Engineer: How does a binder hold a surface where positively charged lysines and arginines sit beside nonpolar side chains? That is the problem at this site on large ribosomal subunit protein eL14 from Ignicoccus hospitalis.

The target sequence is: MPAIEVGRVCVIIAGRRAGKKCVIVDLIDDKFVLVTGPKELNGVKRRRMNIKHLEPLDKKVEIEKGADDAKVLEAIRQAGLEEFMKEEVKPELPVPPSLGAYL

The starting minibinder, 90 residues long, is: SEPRLAVRTMMQFWKEYDELVAAPGPPSKRQLQRILRLGKIAIRLFERIAKTDKDPDIREGAQDMAENLRYDYQDAKDEYAEKKAKAAAQ

Predicted starting complex, target first:
């Protein structure tokens, strides 16, 4: 599993935004990180997110801790990942597995 | 069942929120009020499931969804305000 760290590209795997990608911009604590798509790129707003709702990918962008969305977008472009970040992964379920039977 | 009602209500909340996001013009306040009512109901149902369901995995999943939905609820208000502000700024 790729590391949970600043600059890590992830797929969101639960909630309304399941299937969309984001970049970790800060580590808040052992359960939460700050992420952004950013919103202007793929609709993922800058926000706290539970690490268990993220799947880290083997891709990173070069940013400093707490980088604003403009700097994150530039780093995405410099890494050649702009189109990759817009591509959605179709999730099996937008809810935790225990709730899947209720869809 | 209560988990099924919670999941159905959440899915309707998301569907109507997505429709607000996709619409080209400013949304109505009535549209926002319906979205927020659905979101509040879904959150309340998941919070109750998180406290009362016999299955600990269902309780944990329900707690996770309630937390997630609280962000979605605020995001819907923010999206409405942003679209309204853009329409006014013309």
């Amino acid at each position: 599993m790729p590391a949970i760290e600043v600059g890590r590209v992830c797929v969101i795997i639960a909630g309304r935004r399941a299937g969309k990608k984001c970049v970790i911009v800060d580590l808040i604590d052992d359960k939460f990180v700050l992420v952004t798509g950013p919103k202007e790129l793929n609709g993922v707003k800058r926000r706290r997110m539970n690490i268990k709702h993220l799947e880290p990918l083997d891709k990173k962008v070069e940013i400093e801790k707490g980088a604003d969305d403009a700097k994150v977008l530039e780093a995405i472009r410099q890494a050649g990942l702009e189109e990759f970040m817009k591509e959605e992964v179709k999730p099996e379920l937008p809810v935790p597995p225990s709730l899947g039977a209720y869809l | 069942s209560e988990p099924r009602l919670a999941v159905r209500t959440m899915m309707q909340f998301w569907k109507e929120y997505d429709e607000l996001v996709a619409a080209p013009g400013p949304p109505s306040k009535r549209q926002l009020q319906r979205i927020l009512r659905l979101g509040k109901i879904a959150i309340r149902l998941f919070e109750r499931i998180a406290k009362t369901d016999k299955d600990p995995d269902i309780r944990e999943g329900a707690q996770d969804m309630a937390e997630n939905l609280r962000y979605d609820y605020q995001d819907a208000k923010d999206e409405y305000a942003e679209k309204k502000a853009k329409a006014a700024a013309q």

Analyst: Every structure and every change in binding here is a model's prediction about the interface, not a measurement. Each round compares one binder mutation with the parent sequence, meaning the best design so far.

Engineer: In binder helix 1, Trp14 rests against target Gly15, Arg16 and Pro94. Should Trp14→Glu be avoided?

Analyst: Yes, predicted binding drops. Glutamate only grazes target Gly15 and Arg16 and loses Pro94. A negative charge apparently cannot replace the broad ring, so tryptophan stays.

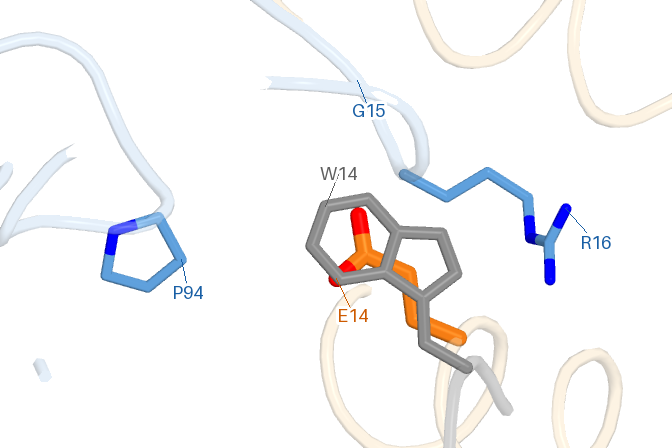
Trp14→Glu is shown with target Gly15, Arg16 and Pro94, with the old side chain gray, the new one orange and target residues blue. Dashes in these pictures mark polar contacts in a single prediction; a bond that most other predictions lack is treated as absent in the text.

Engineer: At that same spot, will Trp14→Asp let the modelled binder engage more strongly?

Analyst: No, far less strongly in the prediction. Aspartate touches target Arg16 but leaves Gly15 and Pro94, and distant salt bridges to target Lys52 disappear. Losing the ring may unsettle the whole interface.

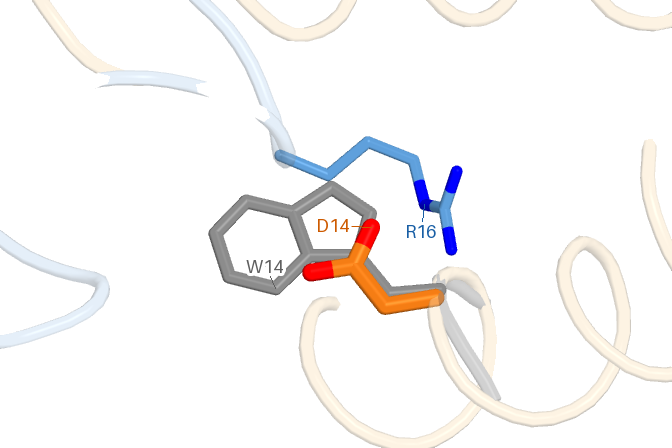
Trp14→Asp is shown with target Arg16, the old binder overlaid on the new pose.

Engineer: Binder Asp18, in helix 1, forms a salt bridge with target Arg16. After Asp18→Glu, how well is the design expected to bind?

Analyst: Probably less well, so aspartate stays. The bridge survives and target Arg16 gains other partners, but binder Asn68 loses its hydrogen bond to target His53. That loss might explain the likely decline.

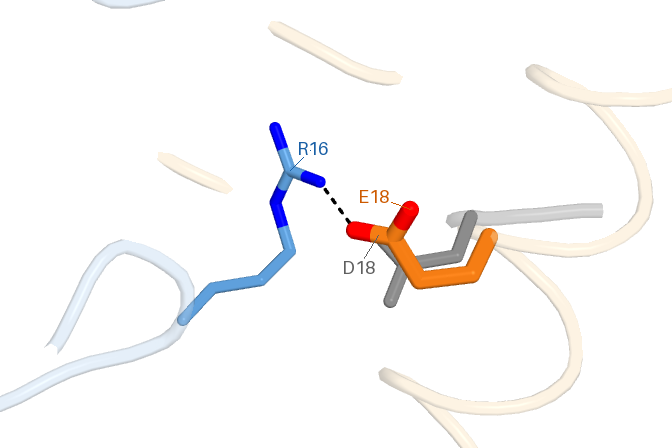
Asp18→Glu is shown beside target Arg16.

Engineer: Next door, binder Tyr17 lies against target Arg16. Can Tyr17→Leu out-bind the parent sequence in the model?

Analyst: Yes, it is predicted to, and Leu17 is carried forward. Leucine still meets target Arg16, while binder Asp75 loses a salt bridge to target Arg47. The contacts don't explain the gain; perhaps a wholly nonpolar side chain sits better here.

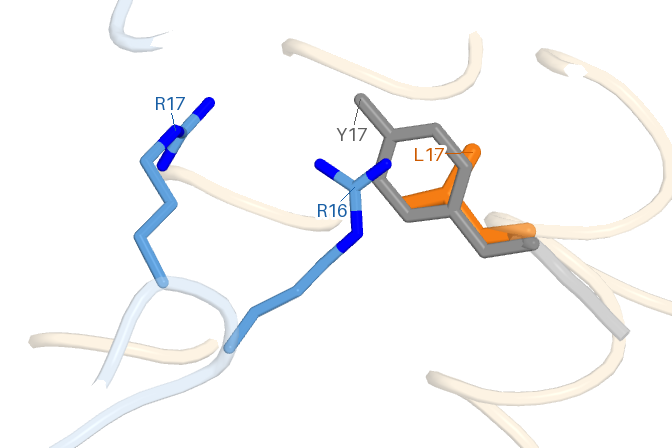
Tyr17→Leu is shown with target Arg16 and Arg17.

Engineer: In binder helix 3, Asp64 pairs with target Lys52 and touches His53. Should Asp64→Glu be avoided?

Analyst: No, it boosts predicted binding, and Glu64 joins the parent sequence. It keeps both contacts, adds a hydrogen bond to target His53 and reaches Pro96. Binder Asp72 and Asp75 also gain salt bridges to target Arg47. The extra methylene plausibly supplies useful reach.

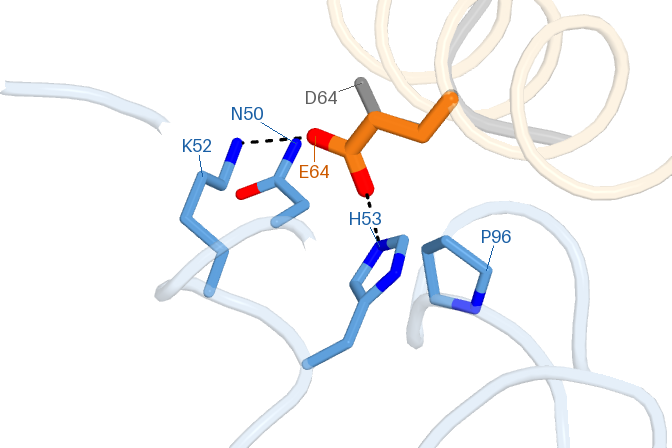
Asp64→Glu is shown among target Asn50, Lys52, His53 and Pro96.

Engineer: With binder Glu64 now touching target Lys52, His53 and Pro96, will Glu64→Thr strengthen the modelled interaction?

Analyst: No, predicted binding is far weaker. Threonine still touches target His53 and Pro96, but the hydrogen bond and salt bridge vanish, as does binder Glu60's bridge to target Lys52. Packing alone seems a poor substitute for a long, charged side chain.

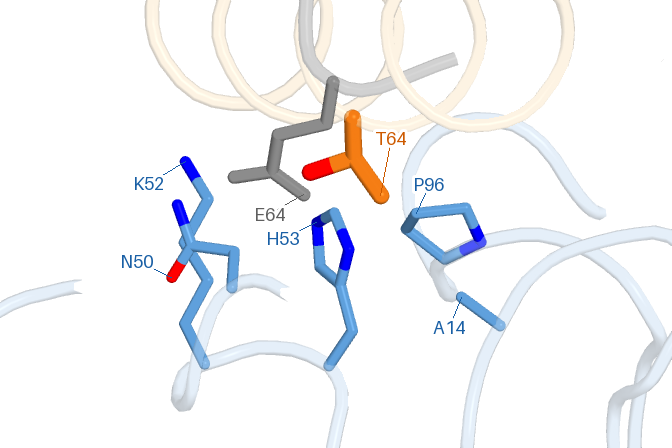
Glu64→Thr is shown with target Ala14, Asn50, Lys52, His53 and Pro96.

Engineer: Leu20, in binder helix 1, makes no consistent contact with the target. After Leu20→Phe, how does predicted binding look?

Analyst: Probably better than before, and Phe20 is kept. It has no lasting target contact either, so the interface offers no explanation. The larger ring might steady the binder's own fold, but that is conjecture.

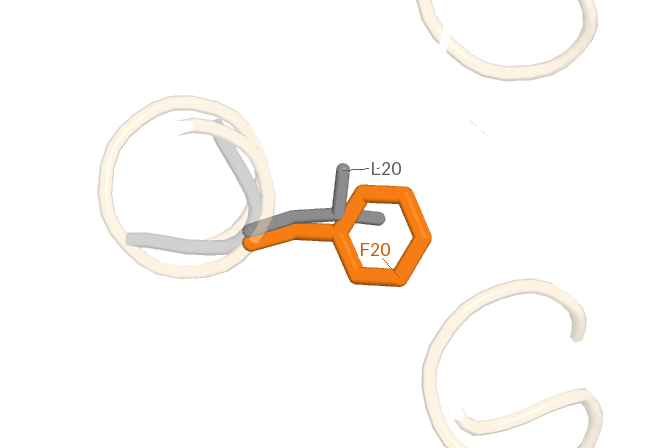
Leu20→Phe is shown with no target residue near enough to draw.

Engineer: Asp72, in binder helix 3, sits against target Arg16. Can Asp72→Tyr beat the parent sequence in predicted binding?

Analyst: No, it falls far short. The model cannot place this variant reliably, so its contacts are unknown. A bulky ring may crowd the target's loop while removing a helpful negative charge.

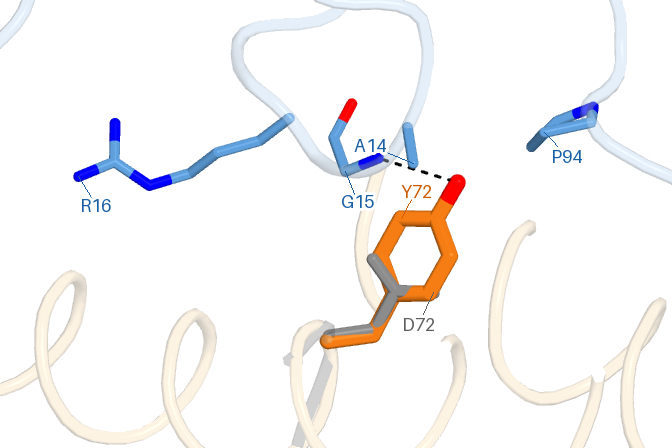
Asp72→Tyr is shown with target Ala14, Gly15, Arg16 and Pro94, the old binder overlaid on the new pose.

Engineer: Binder Leu17 leans on target Arg16. Should Leu17→Phe be avoided?

Analyst: Not necessarily; it's predicted to be neutral, and leucine stays. Phenylalanine also rests on target Arg16. As it is tyrosine without the hydroxyl, the earlier gain may owe more to losing that group than to losing the ring.

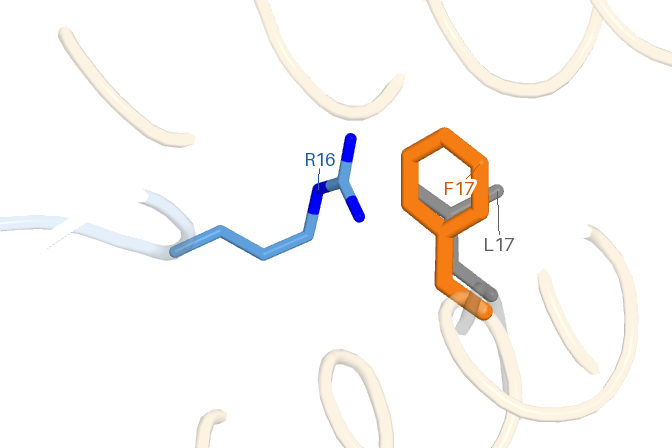
Leu17→Phe is shown next to target Arg16.

Engineer: Glu60, in binder helix 3, makes a salt bridge to target Lys52. Will Glu60→Ala let the modelled binder engage more strongly?

Analyst: No, it is predicted to engage less strongly. Alanine makes no regular target contact, and nothing else shifts. This suggests the bridge matters even with binder Glu64 pairing with the same lysine.

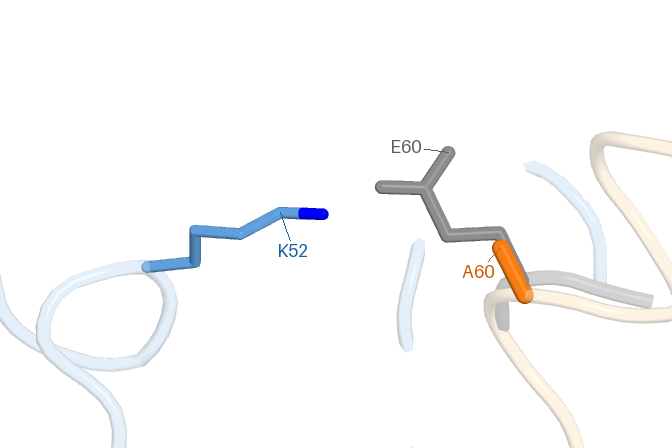
Glu60→Ala is shown with target Lys52.

Engineer: The backbone of Asp57, in binder helix 3, hydrogen-bonds to target Ser98. After Asp57→Gln, what binding is expected?

Analyst: Probably about the same, so aspartate remains. The hydrogen bond persists, presumably because a backbone bond asks little of the side chain. Binder Glu64's contact with target Pro96 and binder Glu79's bridge to target Lys39 go without evident cost.

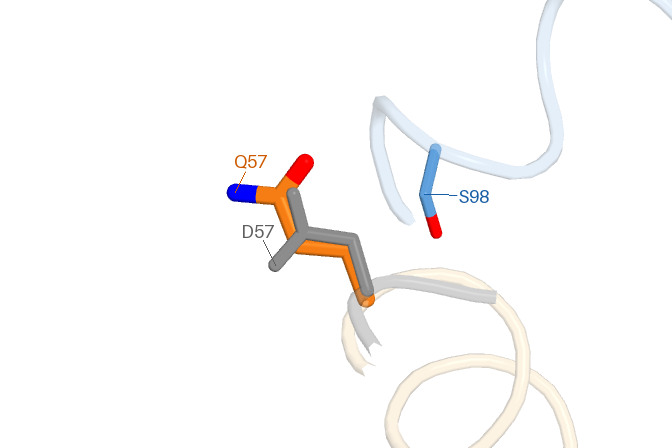
Asp57→Gln is shown beside target Ser98.

Engineer: Its binder neighbor, Ile58, touches target Tyr102. Can Ile58→Met out-bind the parent sequence in the model?

Analyst: No, the prediction is a tie, and isoleucine stays. Methionine spreads across target Ser98, Leu99 and Tyr102. The cost of ordering a flexible side chain may offset the extra packing.

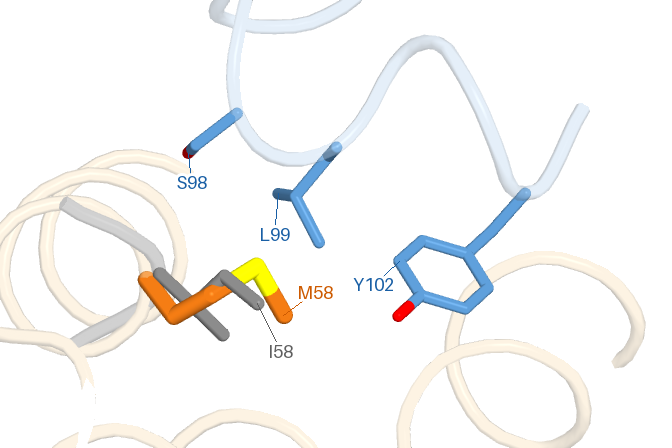
Ile58→Met is shown with target Ser98, Leu99 and Tyr102.

Engineer: Arg4, in binder helix 1, hydrogen-bonds to the backbone of target Ala101 and lies against Tyr102. Should Arg4→Val be avoided?

Analyst: Not necessarily; computed binding is about the same, so arginine remains. Valine gives up the hydrogen bond but still touches target Tyr102, suggesting that bond contributes little.

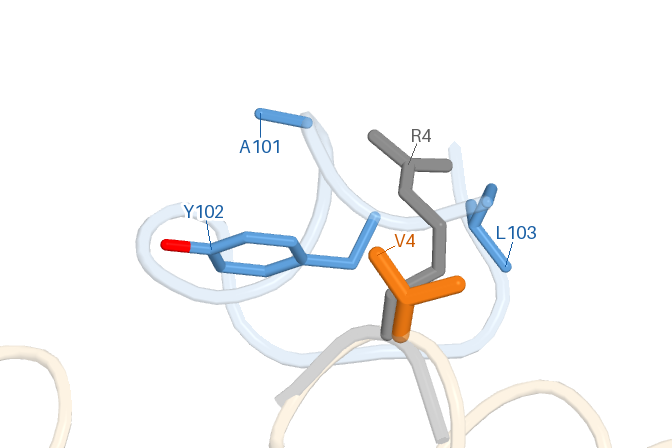
Arg4→Val is shown with target Ala101, Tyr102 and Leu103.

Engineer: Binder Asp18 still pairs with target Arg16. With Leu17, Phe20 and Glu64 in the parent sequence, will Asp18→Glu strengthen predicted binding?

Analyst: No, it comes out about as strong and isn't adopted. Glutamate keeps the bridge and adds packing against target Arg16, which also pairs with binder Asp72 and Asp75. Contacts lost at target Pro96 and Lys39 may balance that, or the additions may count for little.

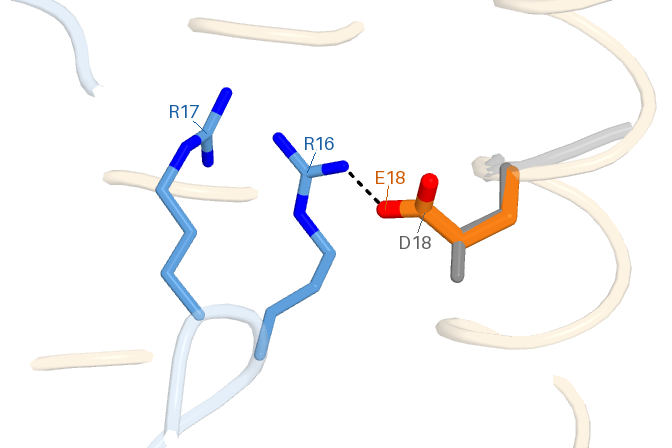
Asp18→Glu is shown with target Arg16 and Arg17.

Engineer: Binder Asp57 still has its backbone bond to target Ser98. After Asp57→Tyr, how well is the design expected to bind?

Analyst: Probably about as well as before, leaving the parent sequence unchanged. The bond survives, as it does with glutamine, which again suggests that the side chain matters little here.

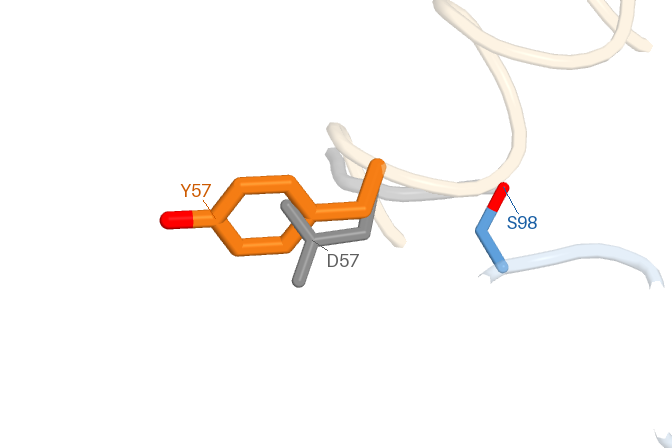
Asp57→Tyr is shown next to target Ser98.

Engineer: Asn68, in binder helix 3, hydrogen-bonds to target Arg47 and His53. Can Asn68→Tyr out-bind the parent sequence in the model?

Analyst: No, it is predicted to fall short. Tyrosine bonds to and rests on target His53 and bonds to the backbone of Asn50, but loses Arg47. Binder Glu64 also leaves target Pro96. The ring may be too bulky for this polar cluster.

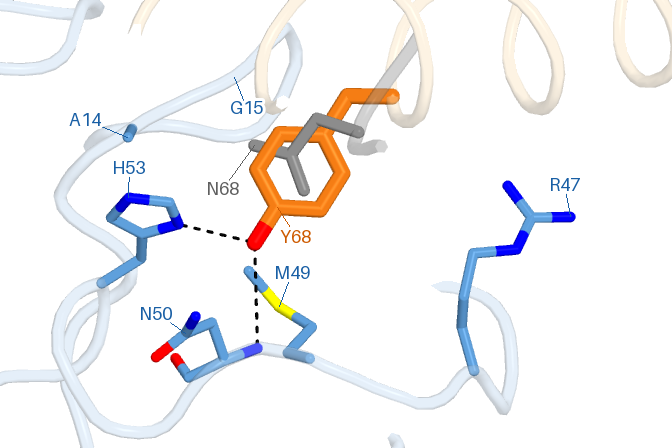
Asn68→Tyr is shown among target residues including Arg47, Asn50 and His53.

Engineer: Binder Trp14 still covers target Gly15, Arg16 and Pro94. In the current parent sequence, should Trp14→Glu be avoided?

Analyst: Yes, predicted binding drops sharply. Glutamate only brushes target Arg16, and binder Glu60 and Glu64 both lose their bridges to target Lys52. The ring seems to help seat helix 3 as well as its own helix.

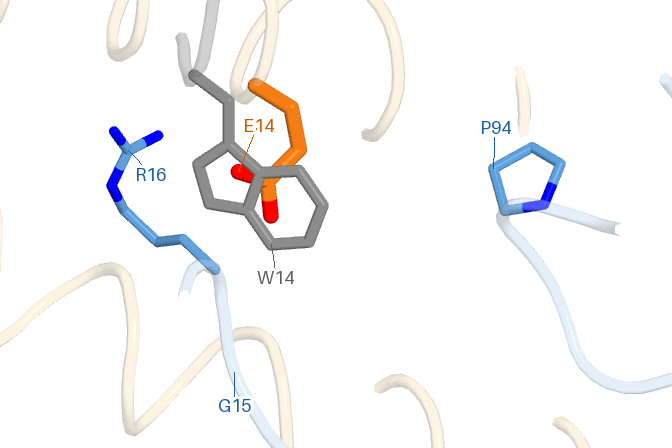
Trp14→Glu is shown with target Gly15, Arg16 and Pro94.

Engineer: Which design comes out best overall?

Analyst: The one carrying Tyr17→Leu, Leu20→Phe and Asp64→Glu. It is predicted to bind far better than the start, with a confidently modelled interface.

Its sequence is: SEPRLAVRTMMQFWKELDEFVAAPGPPSKRQLQRILRLGKIAIRLFERIAKTDKDPDIREGAQEMAENLRYDYQDAKDEYAEKKAKAAAQ

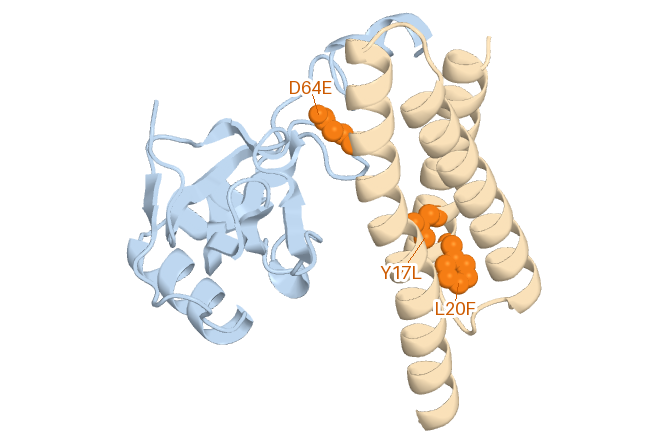
The final complex is shown with the target pale blue, the binder pale orange and side chains that differ from the start as orange spheres.

Engineer: What does this target want from a binder?

Analyst: On binder helix 1, the predictions favor tryptophan at 14 over target Gly15, Arg16 and Pro94, leucine or phenylalanine at 17, and phenylalanine at 20, away from the interface. Lengthening the acid at 18 brings no benefit.

On helix 3, they favor glutamates at 60 and 64 for target Lys52, the latter also bonding to target His53, with compact Asn68 and Asp72 alongside. Binder acids at 75, 78, 79 and 82 meet target lysines, and binder Pro3, Val7 and Met65 cover the nonpolar stretch, though no round tests them. Binder positions 4, 57 and 58 tolerate the mutations tried.

The predictions argue against an acid at 14, despite the nearby target arginine, against removing the acids at 60 or 64, and against bulky tyrosine at 68 or 72.